# Mutating an antibody Fv against a DUF4160 protein

The target was a DUF4160 domain-containing protein from Flavobacteriaceae.

Target sequence: MPTLHIENGIKVECFSGDHPPPHVHVSYGEHEDLIIINSADIYEGDLPIRKRKLAIAYVAENKEFLLRTFLFLNPQLARNENK

Starting heavy (HC) and light (LC) chains, each numbered sequentially: VH: EVQLVQSGAEVKKPGASVKVSCKASGYTFTSSIMYWVRQAPGQGLEWIGEILPQRGKTNFNEKFKSRATLTVDTSTSTAYLELSSLRSEDTAVYYCARIKGRSYWGQGTLVTVSS VL: DIQMTQSPSSLSASVGDRVTITCKASQNIYSFLAWFQQKPGKAPKGLIRSATKLDSGVPSRFSGSGSGTDFTLTISSLQPEDFATYYCQQSSALTLTFGQGTKVEIK

Predicted starting complex, target first:
Amino acid sequence: MPTLHIENGIKVECFSGDHPPPHVHVSYGEHEDLIIINSADIYEGDLPIRKRKLAIAYVAENKEFLLRTFLFLNPQLARNENK
Amino acid sequence: EVQLVQSGAEVKKPGASVKVSCKASGYTFTSSIMYWVRQAPGQGLEWIGEILPQRGKTNFNEKFKSRATLTVDTSTSTAYLELSSLRSEDTAVYYCARIKGRSYWGQGTLVTVSS
Amino acid sequence: DIQMTQSPSSLSASVGDRVTITCKASQNIYSFLAWFQQKPGKAPKGLIRSATKLDSGVPSRFSGSGSGTDFTLTISSLQPEDFATYYCQQSSALTLTFGQGTKVEIK
Repeated sequence: MPTLHIENGIKVECFSGDHPPPHVHVSYGEHEDLIIINSADIYEGDLPIRKRKLAIAYVAENKEFLLRTFLFLNPQLARNENK
Repeated sequence: EVQLVQSGAEVKKPGASVKVSCKASGYTFTSSIMYWVRQAPGQGLEWIGEILPQRGKTNFNEKFKSRATLTVDTSTSTAYLELSSLRSEDTAVYYCARIKGRSYWGQGTLVTVSS
Repeated sequence: DIQMTQSPSSLSASVGDRVTITCKASQNIYSFLAWFQQKPGKAPKGLIRSATKLDSGVPSRFSGSGSGTDFTLTISSLQPEDFATYYCQQSSALTLTFGQGTKVEIK
């Protein structure tokens, strides 16, 4: 389970064996958001608003890297031009 | 300052192998994907594969999967591409690249395969 | 694999011209598209990521637009240093693919 980024007490992680759509887990203390990589929309969670804004900004700025990492860890969910 | 410095040009015979190195500096090597791309003379860019150094996980273009090996040495922040069973059509400039936000590219390594 | 088709393959333009290059994906890649510039003998240089986001240090005359399958790179006022080959690249699928390139030449 790689930690991809830590800033302002916010930890961004991506997991193998995860579910669609492509997303990251963002935590601050005991709070967590699941953020959709493509849109930076909150899938679910309870991050404090100020930390959530920072997390959304990070995801939007880095979505290519985050998607590649998600696909590495969850190759069964990768888009396949042969399907 | 992010820098990717590649090994020097190589001349190989068909059937040989080549190993290209890419030494990274100026960022946390284990925290981002290293891409490998090649460009044959007068041709466009072709993705070979990529490696996530933290886990050693790789993903390859199927065209190269049977002949290409990507590795890293995290103690020296160096990525390696090895391509075996070389053919004349493998003559190209080989690039490493780090693409996280802004992209950074190595200077390229010319590999010439000739009899 | 997702095929990326650029148009035109080459063009001639004068300094000051507005230049438009298109890139079409064979299937939906959302906004996972980047544009690169390459000059002879040099490594590619990133210009645009996420279809529209200008990389740092890239002049504001470069802009990107589009989503889904149709994407455009625009140079609003061509400068002498912009004569180069331009590539689009998708990162939406596991297999990364580039367009064939568009060569921009001085008229």

All structures and outcomes here were computed predictions, not measurements.

## Trial 1: HC L52E, LC L96F

HC Leu52 rested against target Phe72, and LC Leu96 against target Arg68. The mutations were predicted to impair binding severely, so the starting sequence remained the working design. No reliable complex emerged. A charge beside the phenyl ring, or extra bulk beside the arginine, may have been responsible.

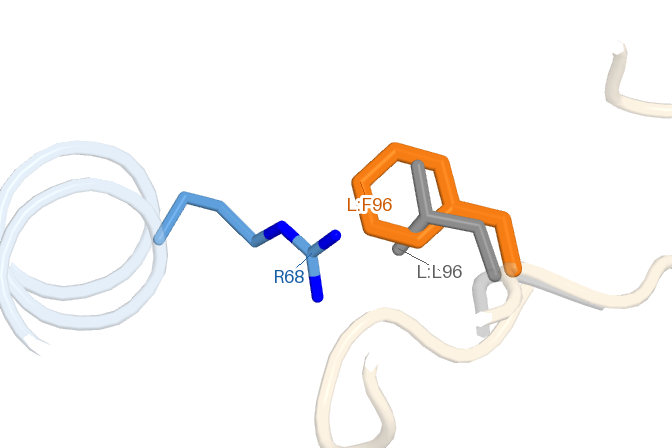
LC L96F overlaid on the earlier pose near target Arg68, with the old side chain gray, the new one orange and the target blue. Here and below, any dashes link polar atoms that lie close in one sampled model; the discussion ignores those that don't recur across predictions.

## Trial 2: HC K57L, HC I99L

HC Lys57 lay against target Phe72 and hydrogen-bonded to its backbone, while HC Ile99 grazed target Phe65. This variant was expected to be a stronger binder and became the working design. HC Leu57 kept the packing without the hydrogen bond, and HC Leu99 had no stable contact. Leucine may have suited the aromatic surface better than lysine, though neither mutation was tested alone.

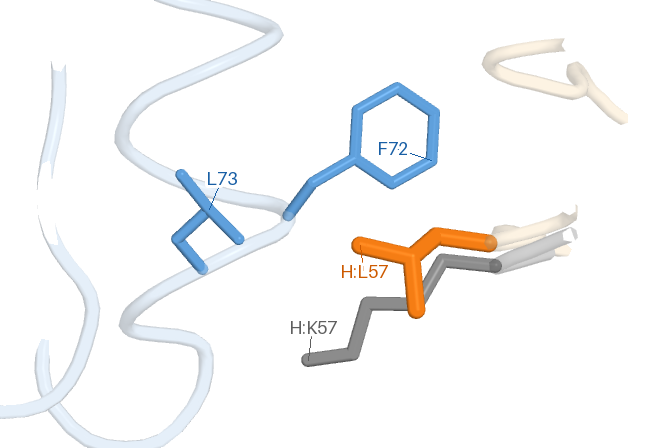
HC K57L beside target Phe72 and Leu73.

## Trial 3: HC K100L, LC S92Y

HC Lys100 packed against target Phe65; LC Ser92 brushed target Leu67, Leu71 and Glu81. The pair was predicted to impair binding and was dropped. Yet HC Leu100 contacted target Glu64 and Phe65, and LC Tyr92 met target Leu67 and hydrogen-bonded to Glu81. These added contacts did not explain the decline; losing a positive charge near the acidic Glu64 might have contributed.

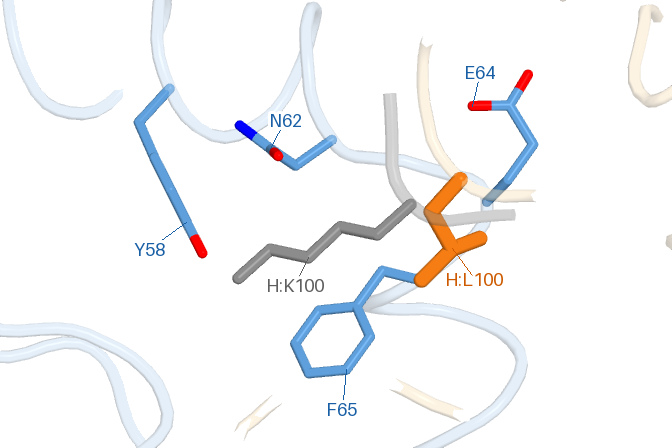
HC K100L with target Tyr58, Asn62, Glu64 and Phe65.

## Trial 4: HC Y35F, LC Y30I, LC K53L

HC Tyr35 grazed target Arg68, LC Tyr30 rested on target Asn38, and LC Lys53 hydrogen-bonded to the backbone of target Ala60. Together the mutations were predicted to improve binding, and all were kept.

HC Phe35 made no lasting contact, LC Ile30 still met target Asn38, and LC Leu53 skimmed target Ala60 and Glu61. Elsewhere, HC Leu99 reached target Arg68, and the HC Gly101 backbone hydrogen-bonded to target Asn62. LC Arg49 exchanged its salt bridge with target Glu61 for a hydrogen bond to that residue's backbone. The benefit may therefore have come from the interface resettling.

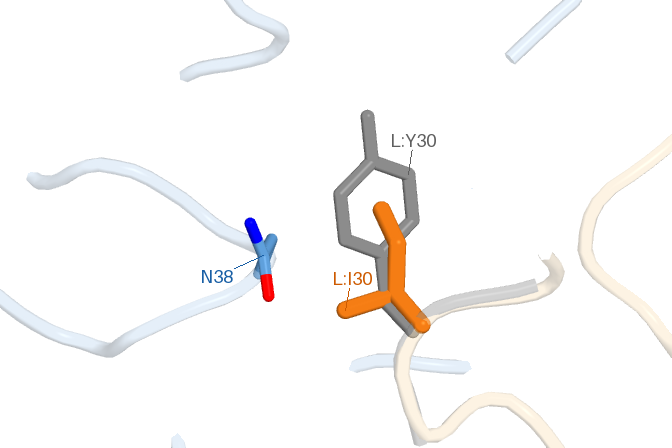
LC Y30I beside target Asn38.

## Trial 5: HC L52G, LC S50L

HC Leu52 contacted target Phe72, and LC Ser50 hydrogen-bonded to target Glu64 through both backbone and side chain. Expected to be a much weaker binder, the variant was discarded. It could not be placed confidently on the target. Glycine probably removed useful packing, while leucine lacked serine's hydroxyl and may have crowded the target helix.

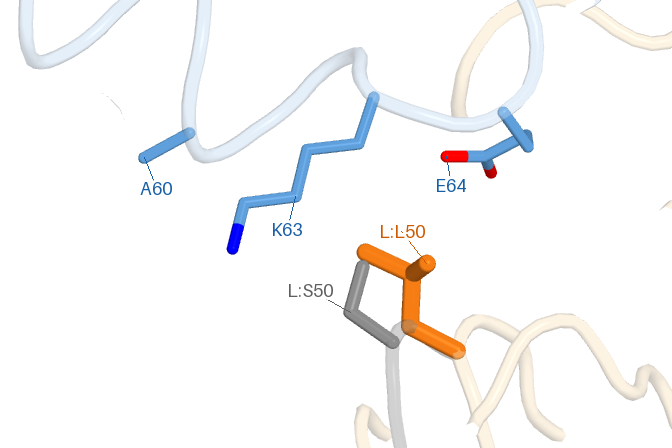
LC S50L near target Ala60, Lys63 and Glu64.

## Trial 6: HC L57F, LC I30S, LC S91Y

In the working design, HC Leu57 lightly touched target Phe72 and Leu73, LC Ile30 met target Asn38, and the LC Ser91 backbone hydrogen-bonded to target Arg68. The mutations were predicted to impair binding sharply and were not kept.

HC Phe57 packed against both target neighbors, but LC Ser30 scarcely reached Asn38, and LC Tyr91 lay on target Glu64 without the Arg68 bond. LC Arg49 gained contact with target Glu64, whereas LC Ser31 lost target Lys63 and LC Phe32 lost both. The bulky tyrosine may have displaced this part of the light chain.

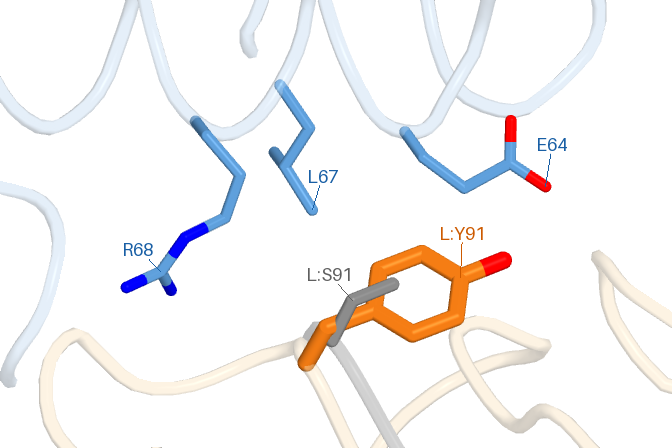
LC S91Y with target Glu64, Leu67 and Arg68.

## Trial 7: LC S31D, LC S50R, LC L96D

LC Ser31 and Ser50 hydrogen-bonded to target Lys63 and Glu64, respectively, and LC Leu96 lay against target Arg68. A far weaker binder was expected, and the working design stood. No dependable pose was found. Although each new charge complemented its target neighbor on paper, arginine may have been too large and the aspartates too costly to bury.

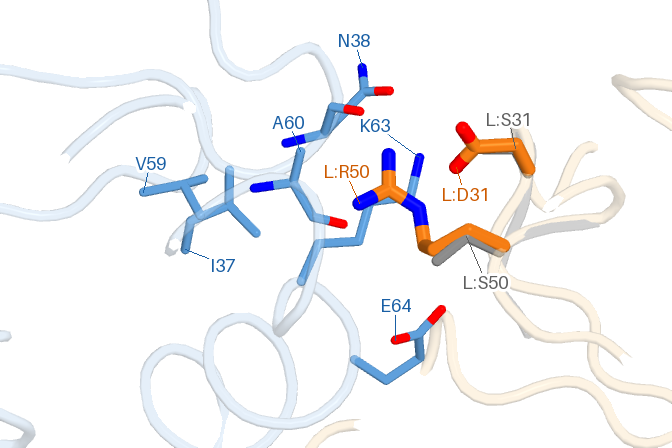
LC S50R and S31D overlaid on the earlier pose near target Asn38, Lys63 and Glu64.

## Trial 8: LC F32E, LC S92F, LC L96Y

LC Phe32 nestled among target Asn38, Lys63, Glu64 and Leu67. LC Ser92 grazed target Leu67 and Leu71, and LC Leu96 contacted target Arg68. This set was predicted to impair binding greatly and was rejected. Its pose was uncertain, but replacing a well-packed ring with a carboxylate beside target Glu64 was a plausible cause, as was crowding at LC 96.

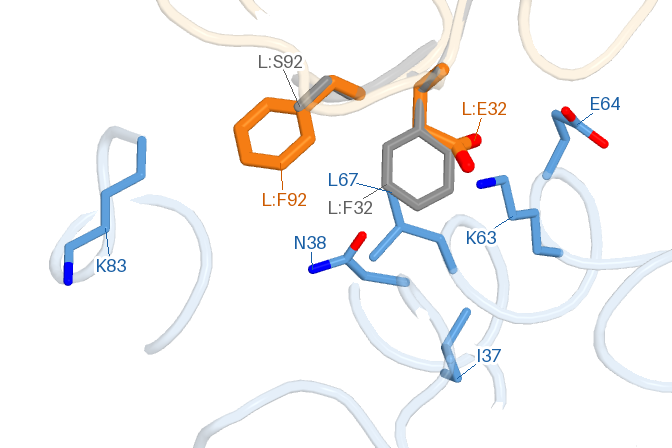
LC F32E and S92F overlaid on the earlier pose near target Asn38, Lys63, Glu64 and Leu67.

## Trial 9: HC R102E, LC I30Y, LC S92Y

HC Arg102 had no persistent target contact, LC Ile30 rested on target Asn38, and LC Ser92 brushed target Leu67 and Leu71. The result was expected to be a stronger binder and became the working design.

HC Glu102 also lacked a stable contact, the restored LC Tyr30 met target Asn38, and LC Tyr92 skimmed target Leu67, Arg68, Leu71 and Glu81. These contacts left the gain unexplained. LC S92Y had also appeared in the unfavorable trial 3, suggesting that its companions mattered.

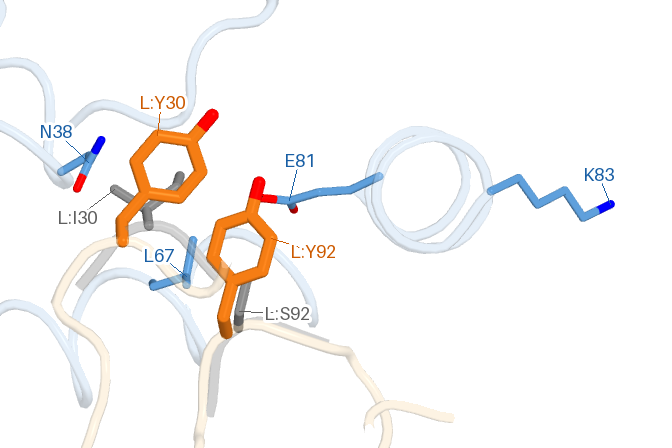
LC S92Y and I30Y with target Asn38, Leu67, Glu81 and Lys83.

## Trial 10: HC R55E, HC S103T

HC Arg55 grazed target Met1, Pro2 and Leu73, while HC Ser103 had no regular target partner. Predicted binding was essentially unchanged, and neither mutation was adopted. HC Glu55 just reached target Pro2, and HC Thr103 stayed unengaged. Tolerance of a charge reversal suggested that HC 55 was peripheral.

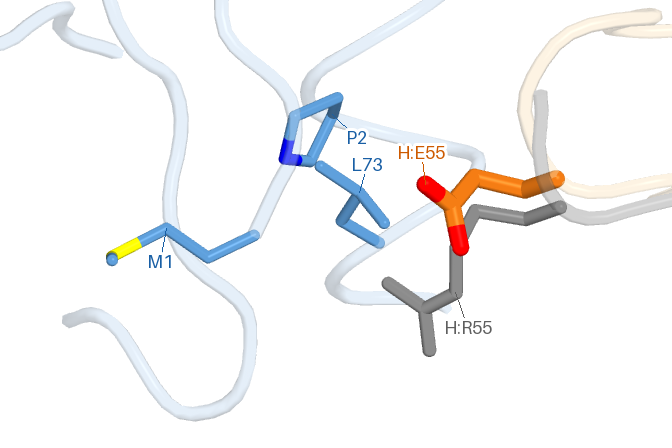
HC R55E near target Met1, Pro2 and Leu73.

## Trial 11: LC Y30A, LC S91H, LC A93R

LC Tyr30 lay on target Asn38, and the backbones of LC Ser91 and Ala93 hydrogen-bonded to target Arg68. Predicted to impair binding heavily, the mutations were set aside.

LC Ala30 hardly reached target Asn38, LC His91 traded the Arg68 bond for packing on target Glu64, and HC Leu99 lost contact with target Phe65. LC Arg93 kept its backbone bond, it and LC Leu94 engaged target Glu81, and HC Phe35 met target Arg68. As in trial 6, shrinking LC 30 while enlarging LC 91 seemed to outweigh the new contacts.

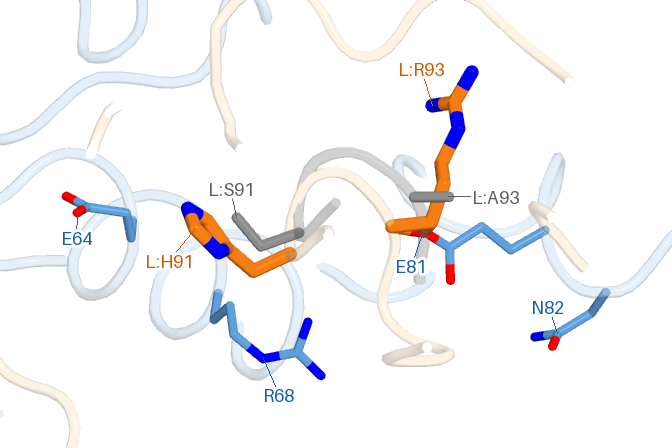
LC A93R and S91H with target Glu64, Arg68, Glu81 and Asn82.

## Trial 12: HC L52Y, LC R49H

HC Leu52 packed against target Phe72, and the framework residue LC Arg49 hydrogen-bonded to the backbone of target Glu61. The variant was expected to be a much weaker binder and was dropped.

LC His49 still bonded to target Glu61, but HC Tyr52 left target Phe72 for Leu4, Phe65 and Thr69. HC Leu99, Lys100 and Gly101 lost their respective contacts with target Phe65, Leu4 and Asn62, suggesting that the tyrosine intruded where CDR-H3 had bound.

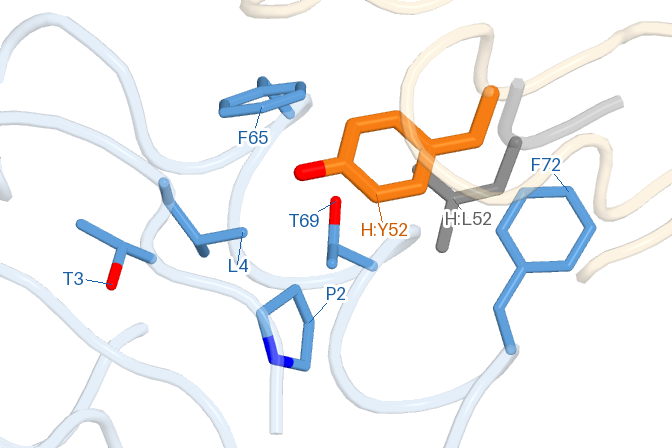
HC L52Y among target Leu4, Phe65, Thr69 and Phe72.

## Trial 13: HC K100R, HC G101P, LC F32M

HC Lys100 touched target Phe65 and hydrogen-bonded to the target Leu4 backbone, while the HC Gly101 backbone bonded to target Asn62. LC Phe32 contacted target Asn38, Lys63, Glu64 and Leu67. The combination was predicted to impair binding severely and was not retained.

HC Arg100 added a hydrogen bond to target His5, and HC Phe35 reached target Arg68. However, HC Pro101 lost the Asn62 bond, LC Met32 and Tyr30 no longer packed on target Asn38, and HC Ile33 and Leu99 lost target Phe65. Proline's rigid backbone, which lacks an amide hydrogen, or the missing aromatic ring could have been responsible.

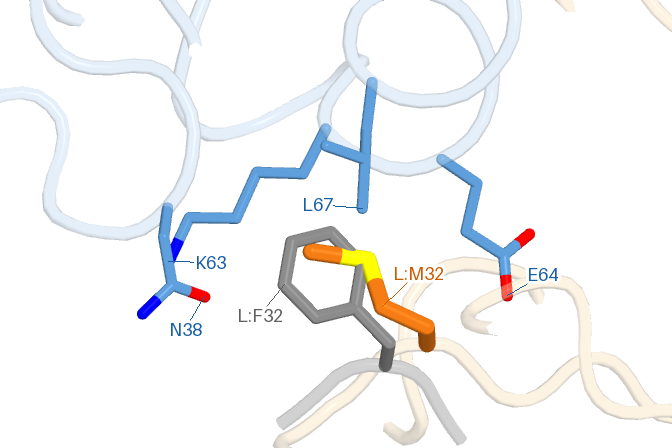
LC F32M among target Asn38, Lys63, Glu64 and Leu67.

## Trial 14: HC R55V, HC T58A

HC Arg55 brushed target Met1, Pro2 and Leu73, and HC Thr58 grazed target Phe72. Binding was expected to stay about the same, so the working design was unchanged. HC Val55 had no stable contact, HC Ala58 still skimmed target Phe72, and HC Gln54 gained a hydrogen bond to the target Thr3 backbone. Neither replaced side chain appeared important.

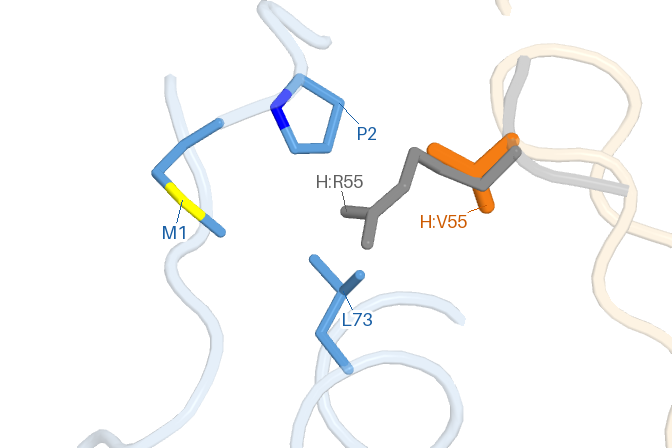
HC R55V near target Met1, Pro2 and Leu73.

## Trial 15: HC E50Q, HC L99W, LC L96I

HC Glu50 formed a salt bridge with target Arg68 and touched target Phe72. HC Leu99 rested on target Phe65, and LC Leu96 on target Arg68. This variant was expected to be a far weaker binder and was rejected.

HC Gln50 kept its packing but reduced the salt bridge to a hydrogen bond, while LC Ile96 still met target Arg68. HC Trp99 only grazed target Glu64 and Phe65, and HC Gly101 lost target Asn62. Lost charge pairing or a crowded CDR-H3 was the likely cause.

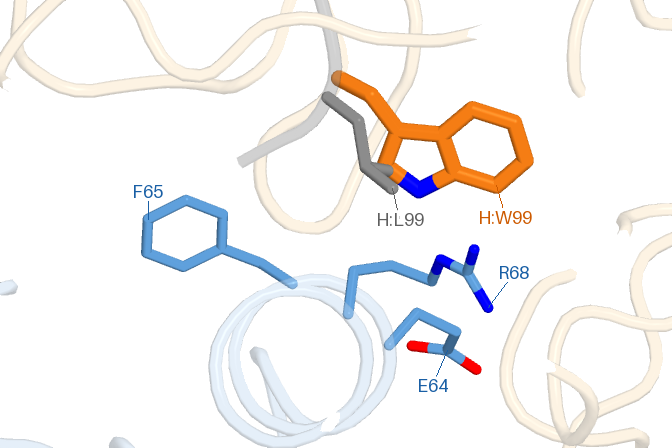
HC L99W with target Glu64, Phe65 and Arg68.

## The final design

The best design came from trial 9 and carried HC Y35F, K57L, I99L and R102E with LC K53L and S92Y. Its interface was confidently modelled, and it was expected to be a much stronger binder than the start.

Final sequence: VH: EVQLVQSGAEVKKPGASVKVSCKASGYTFTSSIMFWVRQAPGQGLEWIGEILPQRGLTNFNEKFKSRATLTVDTSTSTAYLELSSLRSEDTAVYYCARLKGESYWGQGTLVTVSS VL: DIQMTQSPSSLSASVGDRVTITCKASQNIYSFLAWFQQKPGKAPKGLIRSATLLDSGVPSRFSGSGSGTDFTLTISSLQPEDFATYYCQQSYALTLTFGQGTKVEIK

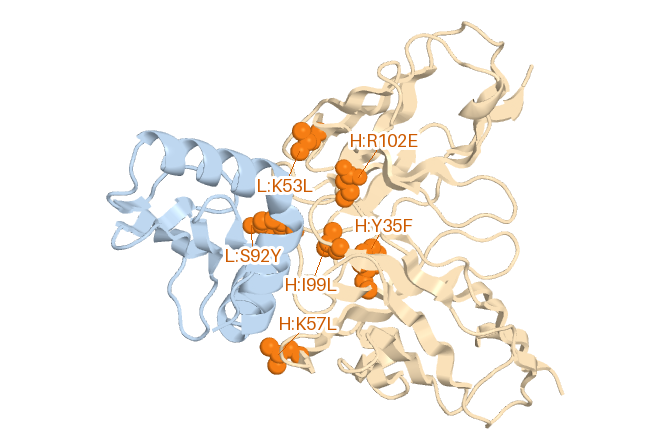
The final complex, with the target pale blue, the binder pale orange and side chains differing from the start as orange spheres.

## What the target wanted

The predictions favored a close fit around the target helix spanning Glu61 to Leu73, although grouped mutations left individual contributions uncertain. Target Arg68 was best served by acidic HC Glu50, aliphatic LC Leu96 and backbone hydrogen bonds from LC Ser91, Ala93 and Leu94. Target Phe65 and Phe72 suited the aliphatic HC Ile33, Leu52, Leu57 and Leu99, with HC Lys100 and flexible Gly101 supplying hydrogen bonds nearby. Around target Asn38, Lys63 and Glu64, the favored arrangement was aromatic LC Phe32, tyrosine or isoleucine at LC 30, and small, polar LC Ser31 and Ser50.

HC 55, 58 and 103 tolerated change. The predictions argued against enlarging LC 50, LC 91 or HC 99, replacing leucine at HC 52 or LC 96, neutralizing HC Glu50, and putting charges into packed sites merely because an opposite charge lay nearby.